# Editing a nanobody against DP2218

The target is the UPF0301 protein DP2218 from *Desulfotalea psychrophila*.

Target sequence: MRNTIKSTNSLAGYFLVSTLQMPDSRFAGQVVYVCSHNSNGALGLVINKPDCNLSFAQVLREMGMEVSRAELPSVYIGGPVSLDAAFVLYRSHPYEGNHIDITDNISLSREKELLELVVGENSSRNYLFLVGYVGWESGQLELELRDNSWLVVPGDEQVIFDLPDGEKWKAAAAYYGIDITTFNENLGYA

Starting nanobody, numbered sequentially: EVQLVESGGGVVQPGGSLRLSCAASGFTLSGEAIYWYRQAAGIERELIASIRNGLPPYYVDSVKGRFTISRDNSENTMYLQMNSLRAEDTGLYYCATNQLDGFNAYYVWGQGTLVTVSS

Predicted starting complex, target first:
Amino acid sequence: MRNTIKSTNSLAGYFLVSTLQMPDSRFAGQVVYVCSHNSNGALGLVINKPDCNLSFAQVLREMGMEVSRAELPSVYIGGPVSLDAAFVLYRSHPYEGNHIDITDNISLSREKELLELVVGENSSRNYLFLVGYVGWESGQLELELRDNSWLVVPGDEQVIFDLPDGEKWKAAAAYYGIDITTFNENLGYA
Amino acid sequence: EVQLVESGGGVVQPGGSLRLSCAASGFTLSGEAIYWYRQAAGIERELIASIRNGLPPYYVDSVKGRFTISRDNSENTMYLQMNSLRAEDTGLYYCATNQLDGFNAYYVWGQGTLVTVSS
């Protein structure tokens, strides 16, 4: 019997929605967006964990950027690995600098120049700024999927950028008819 | 070159103690997520302890209260203090950290240090 993944191809562009079977309680209630996934491992970003103690305005100033009085979004904790690593997850648009297009509509960059562009656009609904990430070694994500720790669903642009953070976990599963709060407790409803 | 080197393994009696070290080179441990894994014969590696940014140290239930993970940033070294050792703690102990290459995350592993608990 093959595992729940029917292909060895990439899960980039998918959500991993933590289930009640998640053994690491620090991922309880979290949605991870898989940004890259290949034979060397995977990179994901938690999209629903804002940090109320870290000022985005202060981060921008420390990067040497001018801060307008425009409303700024929260800084997100993208995962527990390397909080010095910063990422901009954004609604795709042309950019000549270093980036990846995860899907046709969602892109990722680590460049200050991209950050300057998205901050200057006067709409915080087009990007998330994240520090830290979730990392998997070669084959590790595939093994975790066998343990039913994650529900795998296609990523959704509106869930990432438009929903309030507290709504993202349930909404990611509900889009596909799944109540994540009862998943694996009532086998007749899976 | 990013490298991790474990040391401090050996043979010890049940109830004894060992302190494992993991020396890092080619990067700074401060600010990184740091892991200890254990591998018993014929079994896949299991995570037993970690330090992650912004979180208290994690321990798997079987070692909680007996093992302590720590780091010394001035020595660029991570430690695992193992007390009240049991026969089932026997195995290869690996330290690990995660690194980025562009947009790809991957683990860097040490070569492992053997711990044998026998009476």
């Amino acid at each position: 019997m093959r595992n729940t993944i029917k292909s060895t191809n990439s899960l980039a562009g998918y959500f991993l929605v933590s289930t009640l079977q998640m053994p690491d309680s620090r991922f309880a209630g979290q949605v991870v967006y898989v940004c890259s996934h290949n034979s060397n491992g995977a990179l994901g970003l938690v999209i629903n964990k804002p940090d109320c103690n870290l000022s985005f305005a202060q981060v921008l100033r420390e990067m040497g950027m001018e801060v307008s009085r425009a409303e700024l979004p929260s800084v997100y904790i993208g995962g527990p690995v390397s909080l010095d690593a910063a990422f901009v997850l954004y609604r795709s648009h042309p950019y000549e600098g270093n980036h990846i297009d995860i899907t046709d509509n969602i892109s990722l960059s680590r460049e200050k120049e991209l950050l300057e562009l998205v901050v200057g656009e006067n709409s915080s609904r087009n990007y998330l700024f994240l520090v830290g990430y979730v990392g998997w070694e070669s084959g590790q994500l595939e093994l975790e999927l066998r343990d039913n720790s994650w529900l795998v669903v296609p990523g959704d642009e509106q869930v990432i950028f438009d929903l309030p953070d507290g709504e993202k976990w349930k909404a990611a599963a509900a889009y596909y008819g799944i109540d994540i709060t009862t998943f694996n407790e009532n086998l007749g409803y899976a | 070159e990013v490298q991790l080197v474990e040391s401090g393994g050996g043979v010890v009696q049940p109830g004894g103690s060992l302190r494992l070290s993991c020396a890092a080179s080619g990067f700074t441990l401060s600010g990184e997520a740091i892991y200890w894994y254990r591998q018993a014969a014929g079994i896949e590696r299991e995570l037993i302890a970690s330090i992650r940014n912004g979180l208290p140290p994690y321990y798997v239930d079987s070692v909680k209260g007996r093992f302590t993970i720590s780091r010394d940033n001035s020595e660029n070294t991570m430690y695992l203090q193992m007390n009240s050792l049991r026969a089932e703690d026997t195995g290869l102990y690996y330290c690990a950290t995660n690194q980025l290459d562009g947009f790809n995350a991957y683990y860097v592993w040490g070569q492992g240090t053997l711990v044998t608990v026998s009476s």

All structures and changes in binding described here are predictions, not measurements.

## Step 1

Q: In the binder's CDR3, Tyr107 rests against target Trp136 and Glu137. What does removing its hydroxyl with Y107F do?

A: The edit is predicted to be neutral, so the starting design remains the incumbent. No reliable pose emerges to explain why.

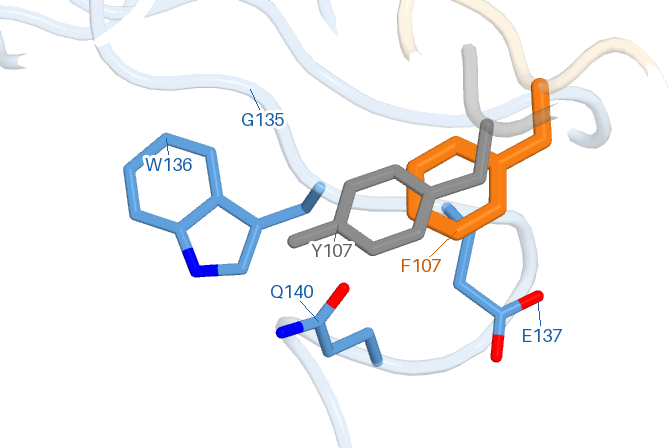
Y107F near target Trp136 and Glu137, with the old side chain gray, the new one orange and target residues blue. The close-ups each come from a single predicted structure, whose polar contacts are dashed; the text counts only contacts that most of the models share.

## Step 2

Q: CDR3's Ala105 sits against target Leu43 and Tyr133. How does A105K fare?

A: It underperforms in silico. The pose is uncertain, but a long, charged lysine probably suits this hydrophobic patch poorly.

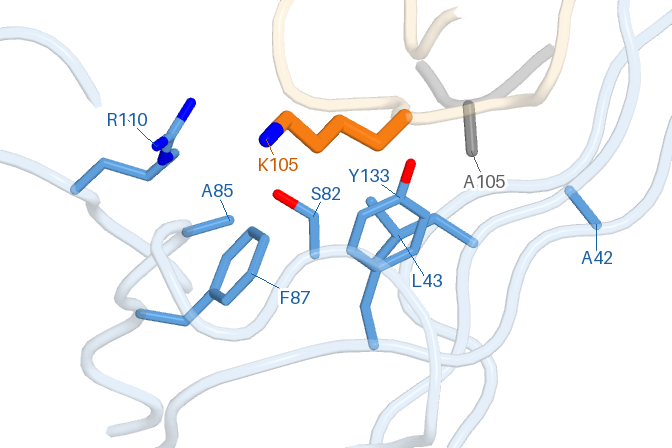
A105K near target Leu43, Phe87 and Tyr133.

## Step 3

Q: CDR1's Gly31 grazes target Ser82 and Leu83. What happens when G31S joins A105P, beside target Leu43 and Tyr133?

A: The pair is predicted to be deleterious. Proline might distort CDR3, but no dependable pose or single edit separates the effects.

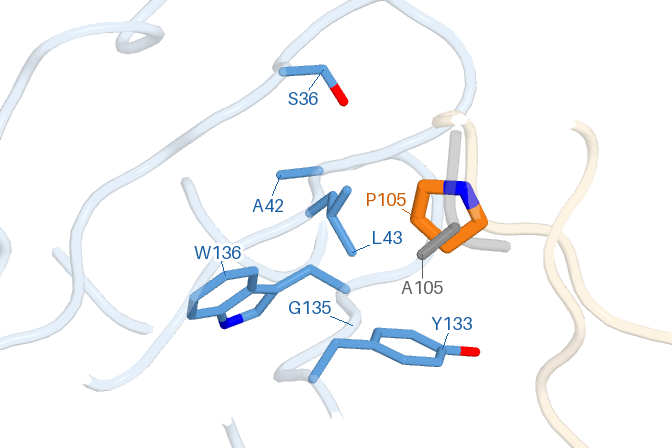
A105P near target Leu43 and Tyr133.

## Step 4

Q: CDR2's Tyr58 brushes target Arg26. CDR3's Phe103 nestles among target Asn98, His99, Ile100, Leu108, Ser109 and Arg110, with a backbone hydrogen bond to Ser36. What follows from Y58Q with F103Q?

A: This variant is expected to be a weaker binder. Its pose is unresolved; losing the well-surrounded ring is a plausible cause, though Y58Q may contribute.

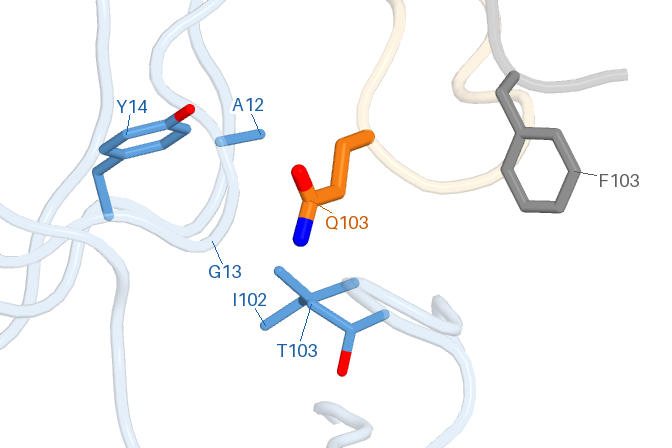
F103Q near target Tyr14 and Ile102, with the old binder laid onto the new pose.

## Step 5

Q: CDR2's Arg52 forms a salt bridge with target Asp24, touches Pro80 and lies near Arg26. CDR3's Asn104 hydrogen-bonds to target Asn38. What do R52L and N104D do together?

A: They outperform the incumbent by a wide margin in silico and are carried forward. Leu52 packs against target Arg26 and Pro80, Asp104 keeps the hydrogen bond, and binder Leu100 gains contact with target Arg110. Relieving repulsion between arginines may outweigh the lost salt bridge, although neither edit is tested alone.

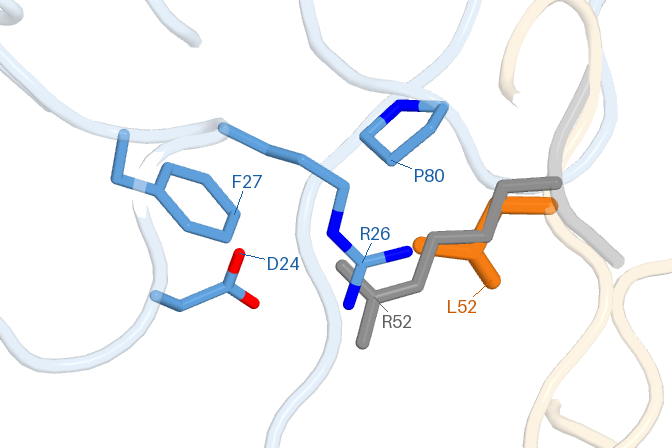
R52L near target Asp24, Arg26 and Pro80.

## Step 6

Q: CDR3's Gly102 makes a backbone hydrogen bond with target Arg110, while binder Tyr107 lies against target Trp136 and Glu137. How do G102E and Y107T fare?

A: The pair probably underperforms in silico and is set aside. Glu102 retains the bond, but Thr107 only skims target Glu137, suggesting that threonine is too small to replace the ring.

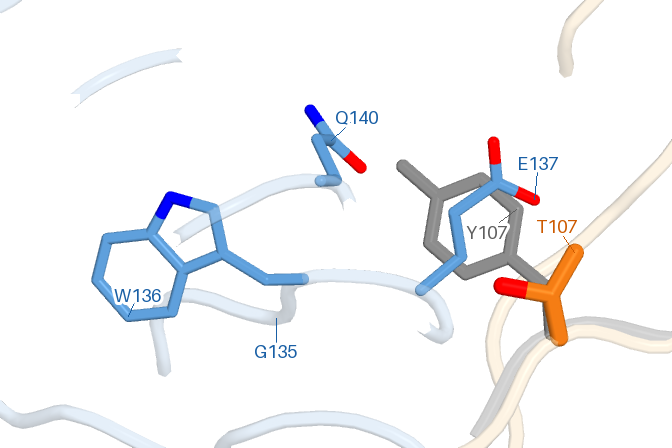
Y107T near target Trp136 and Glu137.

## Step 7

Q: CDR1's Glu32 scarcely reaches target Ser82. CDR2's Asn53 touches target Leu83 and bonds to Pro80's backbone through both its backbone and side chain. What comes of E32Y with N53G?

A: They are predicted to destabilize the complex greatly. Tyr32 finds no stable partner, Gly53 loses both bonds, and neighboring contacts rearrange. The loops may have lost an anchor, but either edit could be responsible.

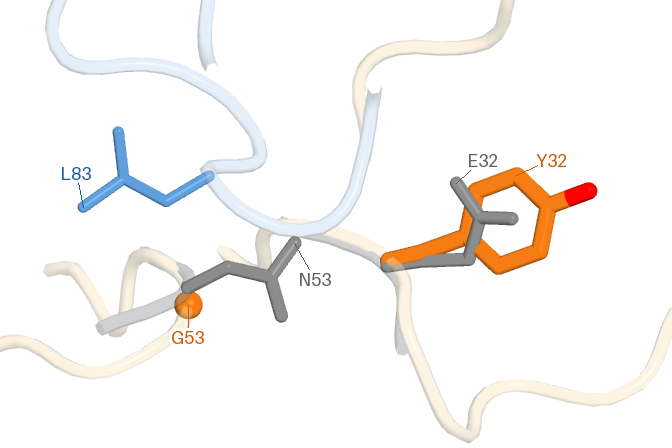
N53G and E32Y with target Leu83, the old binder laid onto the new pose.

## Step 8

Q: CDR3's Tyr106 grazes target Asn40, and its neighbor Tyr107 meets target Trp136 and Glu137. What about Y106F with Y107F?

A: The pair is predicted to be beneficial and joins the incumbent. Both rings keep their contacts, leaving the gain unexplained. Y107F alone was neutral on the starting design, so Y106F or the changed background may matter.

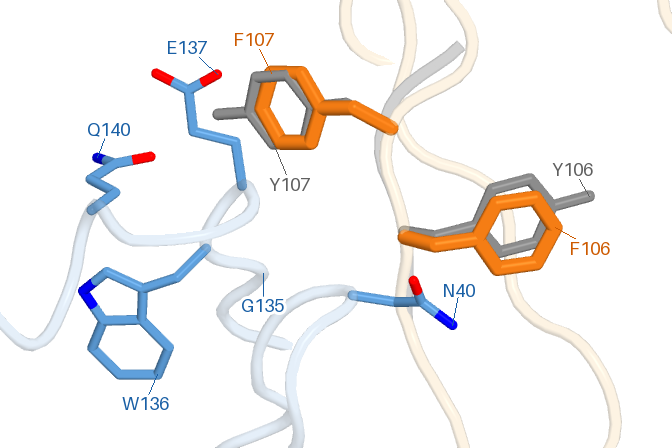
Y106F and Y107F near target Asn40, Trp136 and Glu137.

## Step 9

Q: CDR3's Leu100 fits among target Leu43, Phe87, Arg110 and Tyr133. What does L100W do?

A: It is predicted to be harmful. Trp100 reaches target Ala85 but leaves Leu43 and Tyr133, and binder Asn98, Gly102 and Asp104 lose hydrogen bonds. The bulky ring likely displaces the loop.

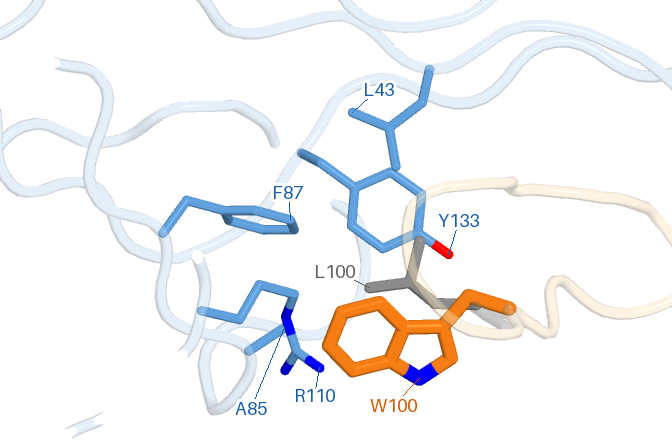
L100W near target Leu43, Ala85, Phe87 and Tyr133.

## Step 10

Q: Binder Asn53 bonds to target Pro80 and touches Leu83. How does N53I compare?

A: It is predicted to be harmless, and the incumbent stays. Ile53 keeps the backbone bond and packs against both residues, perhaps offsetting the lost side-chain bond.

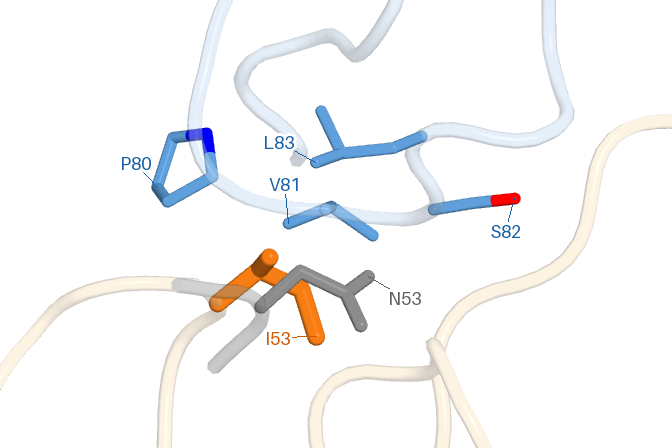
N53I near target Pro80 and Leu83.

## Step 11

Q: Binder Asp104 bonds to target Asn38, and binder Phe107 rests on target Trp136 and Glu137. What results from D104S with F107Y?

A: The predicted effect is neutral, and neither is kept. Ser104 loses the bond, while Tyr107 leaves target Trp136 and bonds to Gln140. Gains and losses may cancel.

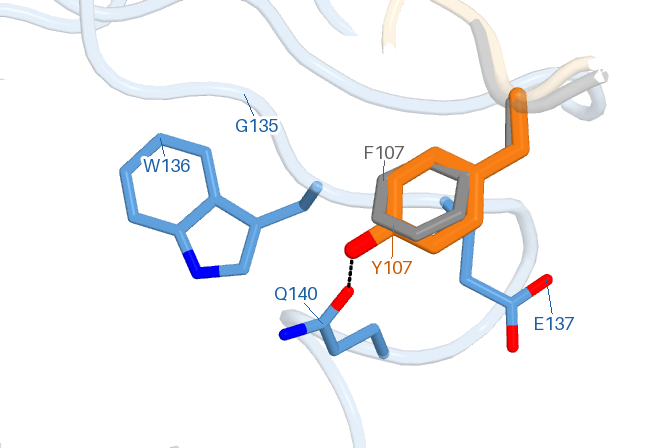
F107Y near target Glu137 and Gln140.

## Step 12

Q: Suppose F107Y, beside target Trp136 and Glu137, instead accompanies N53G, which removes the side chain meeting target Pro80 and Leu83. What then?

A: A weaker binder is expected. Tyr107 keeps its packing and bonds to target Gln140, but Gly53 retains only its backbone bond. Binder Asn98 also loses its bond to target Tyr133, and binder Ala105 its packing there. These losses may add up.

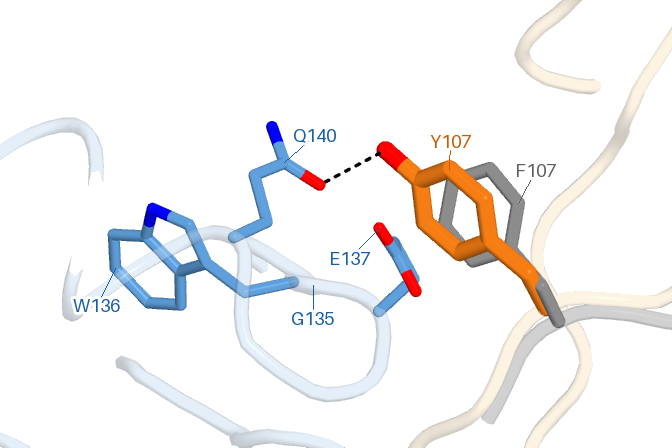
F107Y near target Trp136, Glu137 and Gln140.

## Step 13

Q: CDR3's Asn98 touches target Val81 and hydrogen-bonds to Tyr133, which binder Gln99 just brushes. How do N98L and Q99L fare?

A: They underperform the incumbent in silico. Leu98 keeps both partners, now with a backbone bond, and adds target Gly135; Leu99 stays peripheral. Binder Leu100 and Ala105 both leave target Leu43, suggesting a less snug loop.

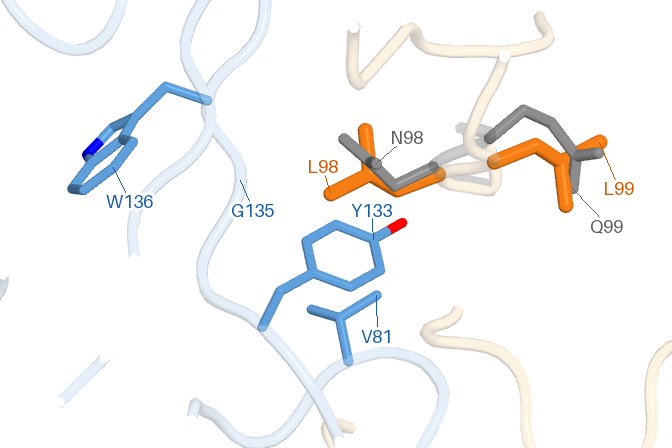
N98L and Q99L near target Val81, Tyr133 and Gly135.

## Step 14

Q: What if Q99L, at the fringe of target Tyr133, is paired with N53G, at the contact with target Pro80 and Leu83?

A: This combination is predicted to be neutral and is not adopted. Gly53 keeps its backbone bond, and Leu99 still makes little contact. Glycine thus seems tolerable in some settings, and N98L becomes the likelier culprit in step 13.

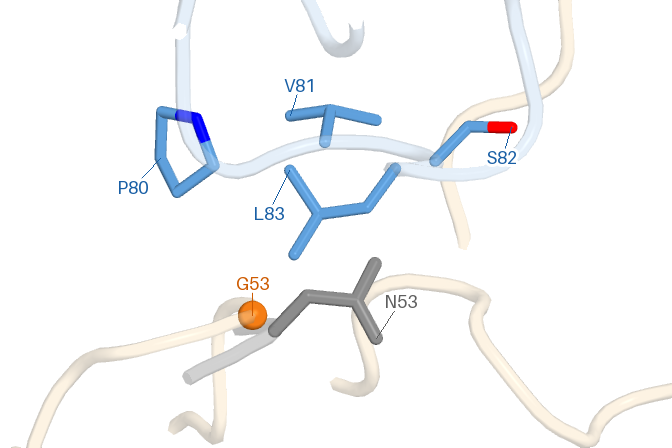
N53G near target Pro80 and Leu83.

## Step 15

Q: Binder Gly102 has a backbone bond with target Arg110. What does G102E do alone?

A: It is predicted to stabilize the complex and is kept. The bond persists without a new salt bridge, so contacts do not explain the gain, though longer-range attraction to the arginine might. This points to Y107T as the probable liability in step 6.

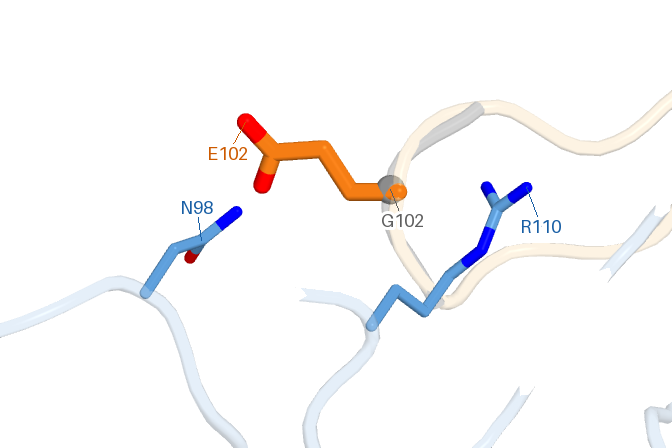
G102E near target Asn98 and Arg110.

## What this target wants

The best design carries R52L, G102E, N104D, Y106F and Y107F. It far outperforms the start in silico, with moderate confidence in its modelled interface.

Final sequence: EVQLVESGGGVVQPGGSLRLSCAASGFTLSGEAIYWYRQAAGIERELIASILNGLPPYYVDSVKGRFTISRDNSENTMYLQMNSLRAEDTGLYYCATNQLDEFDAFFVWGQGTLVTVSS

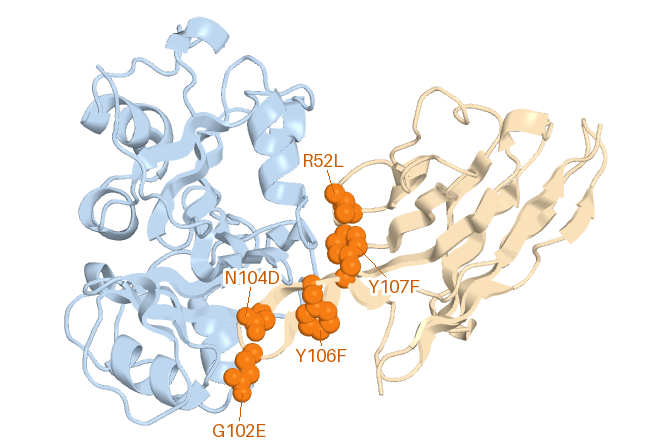
The final complex, with the target pale blue, the binder pale orange and changed side chains as orange spheres.

The predictions favor a closely fitting, largely hydrophobic CDR3: Leu100 against target Leu43, Phe87 and Tyr133, Phe103 beside target Ile100 and Leu108, a small Ala105, and phenylalanines at 106 and 107. They also favor keeping binder Asn98 and placing glutamate at 102, near target Arg110.

In CDR2, they favor leucine over arginine at 52, near target Arg26, at least alongside binder Asp104. Binder position 53 can accept other side chains, and the tolerated variants keep its backbone bond to target Pro80.

The predictions disfavor tryptophan at binder position 100 and lysine at 105. Paired edits also caution, less conclusively, against leucine at 98, proline at 105, E32Y with N53G, and removing the rings at 103 or 107.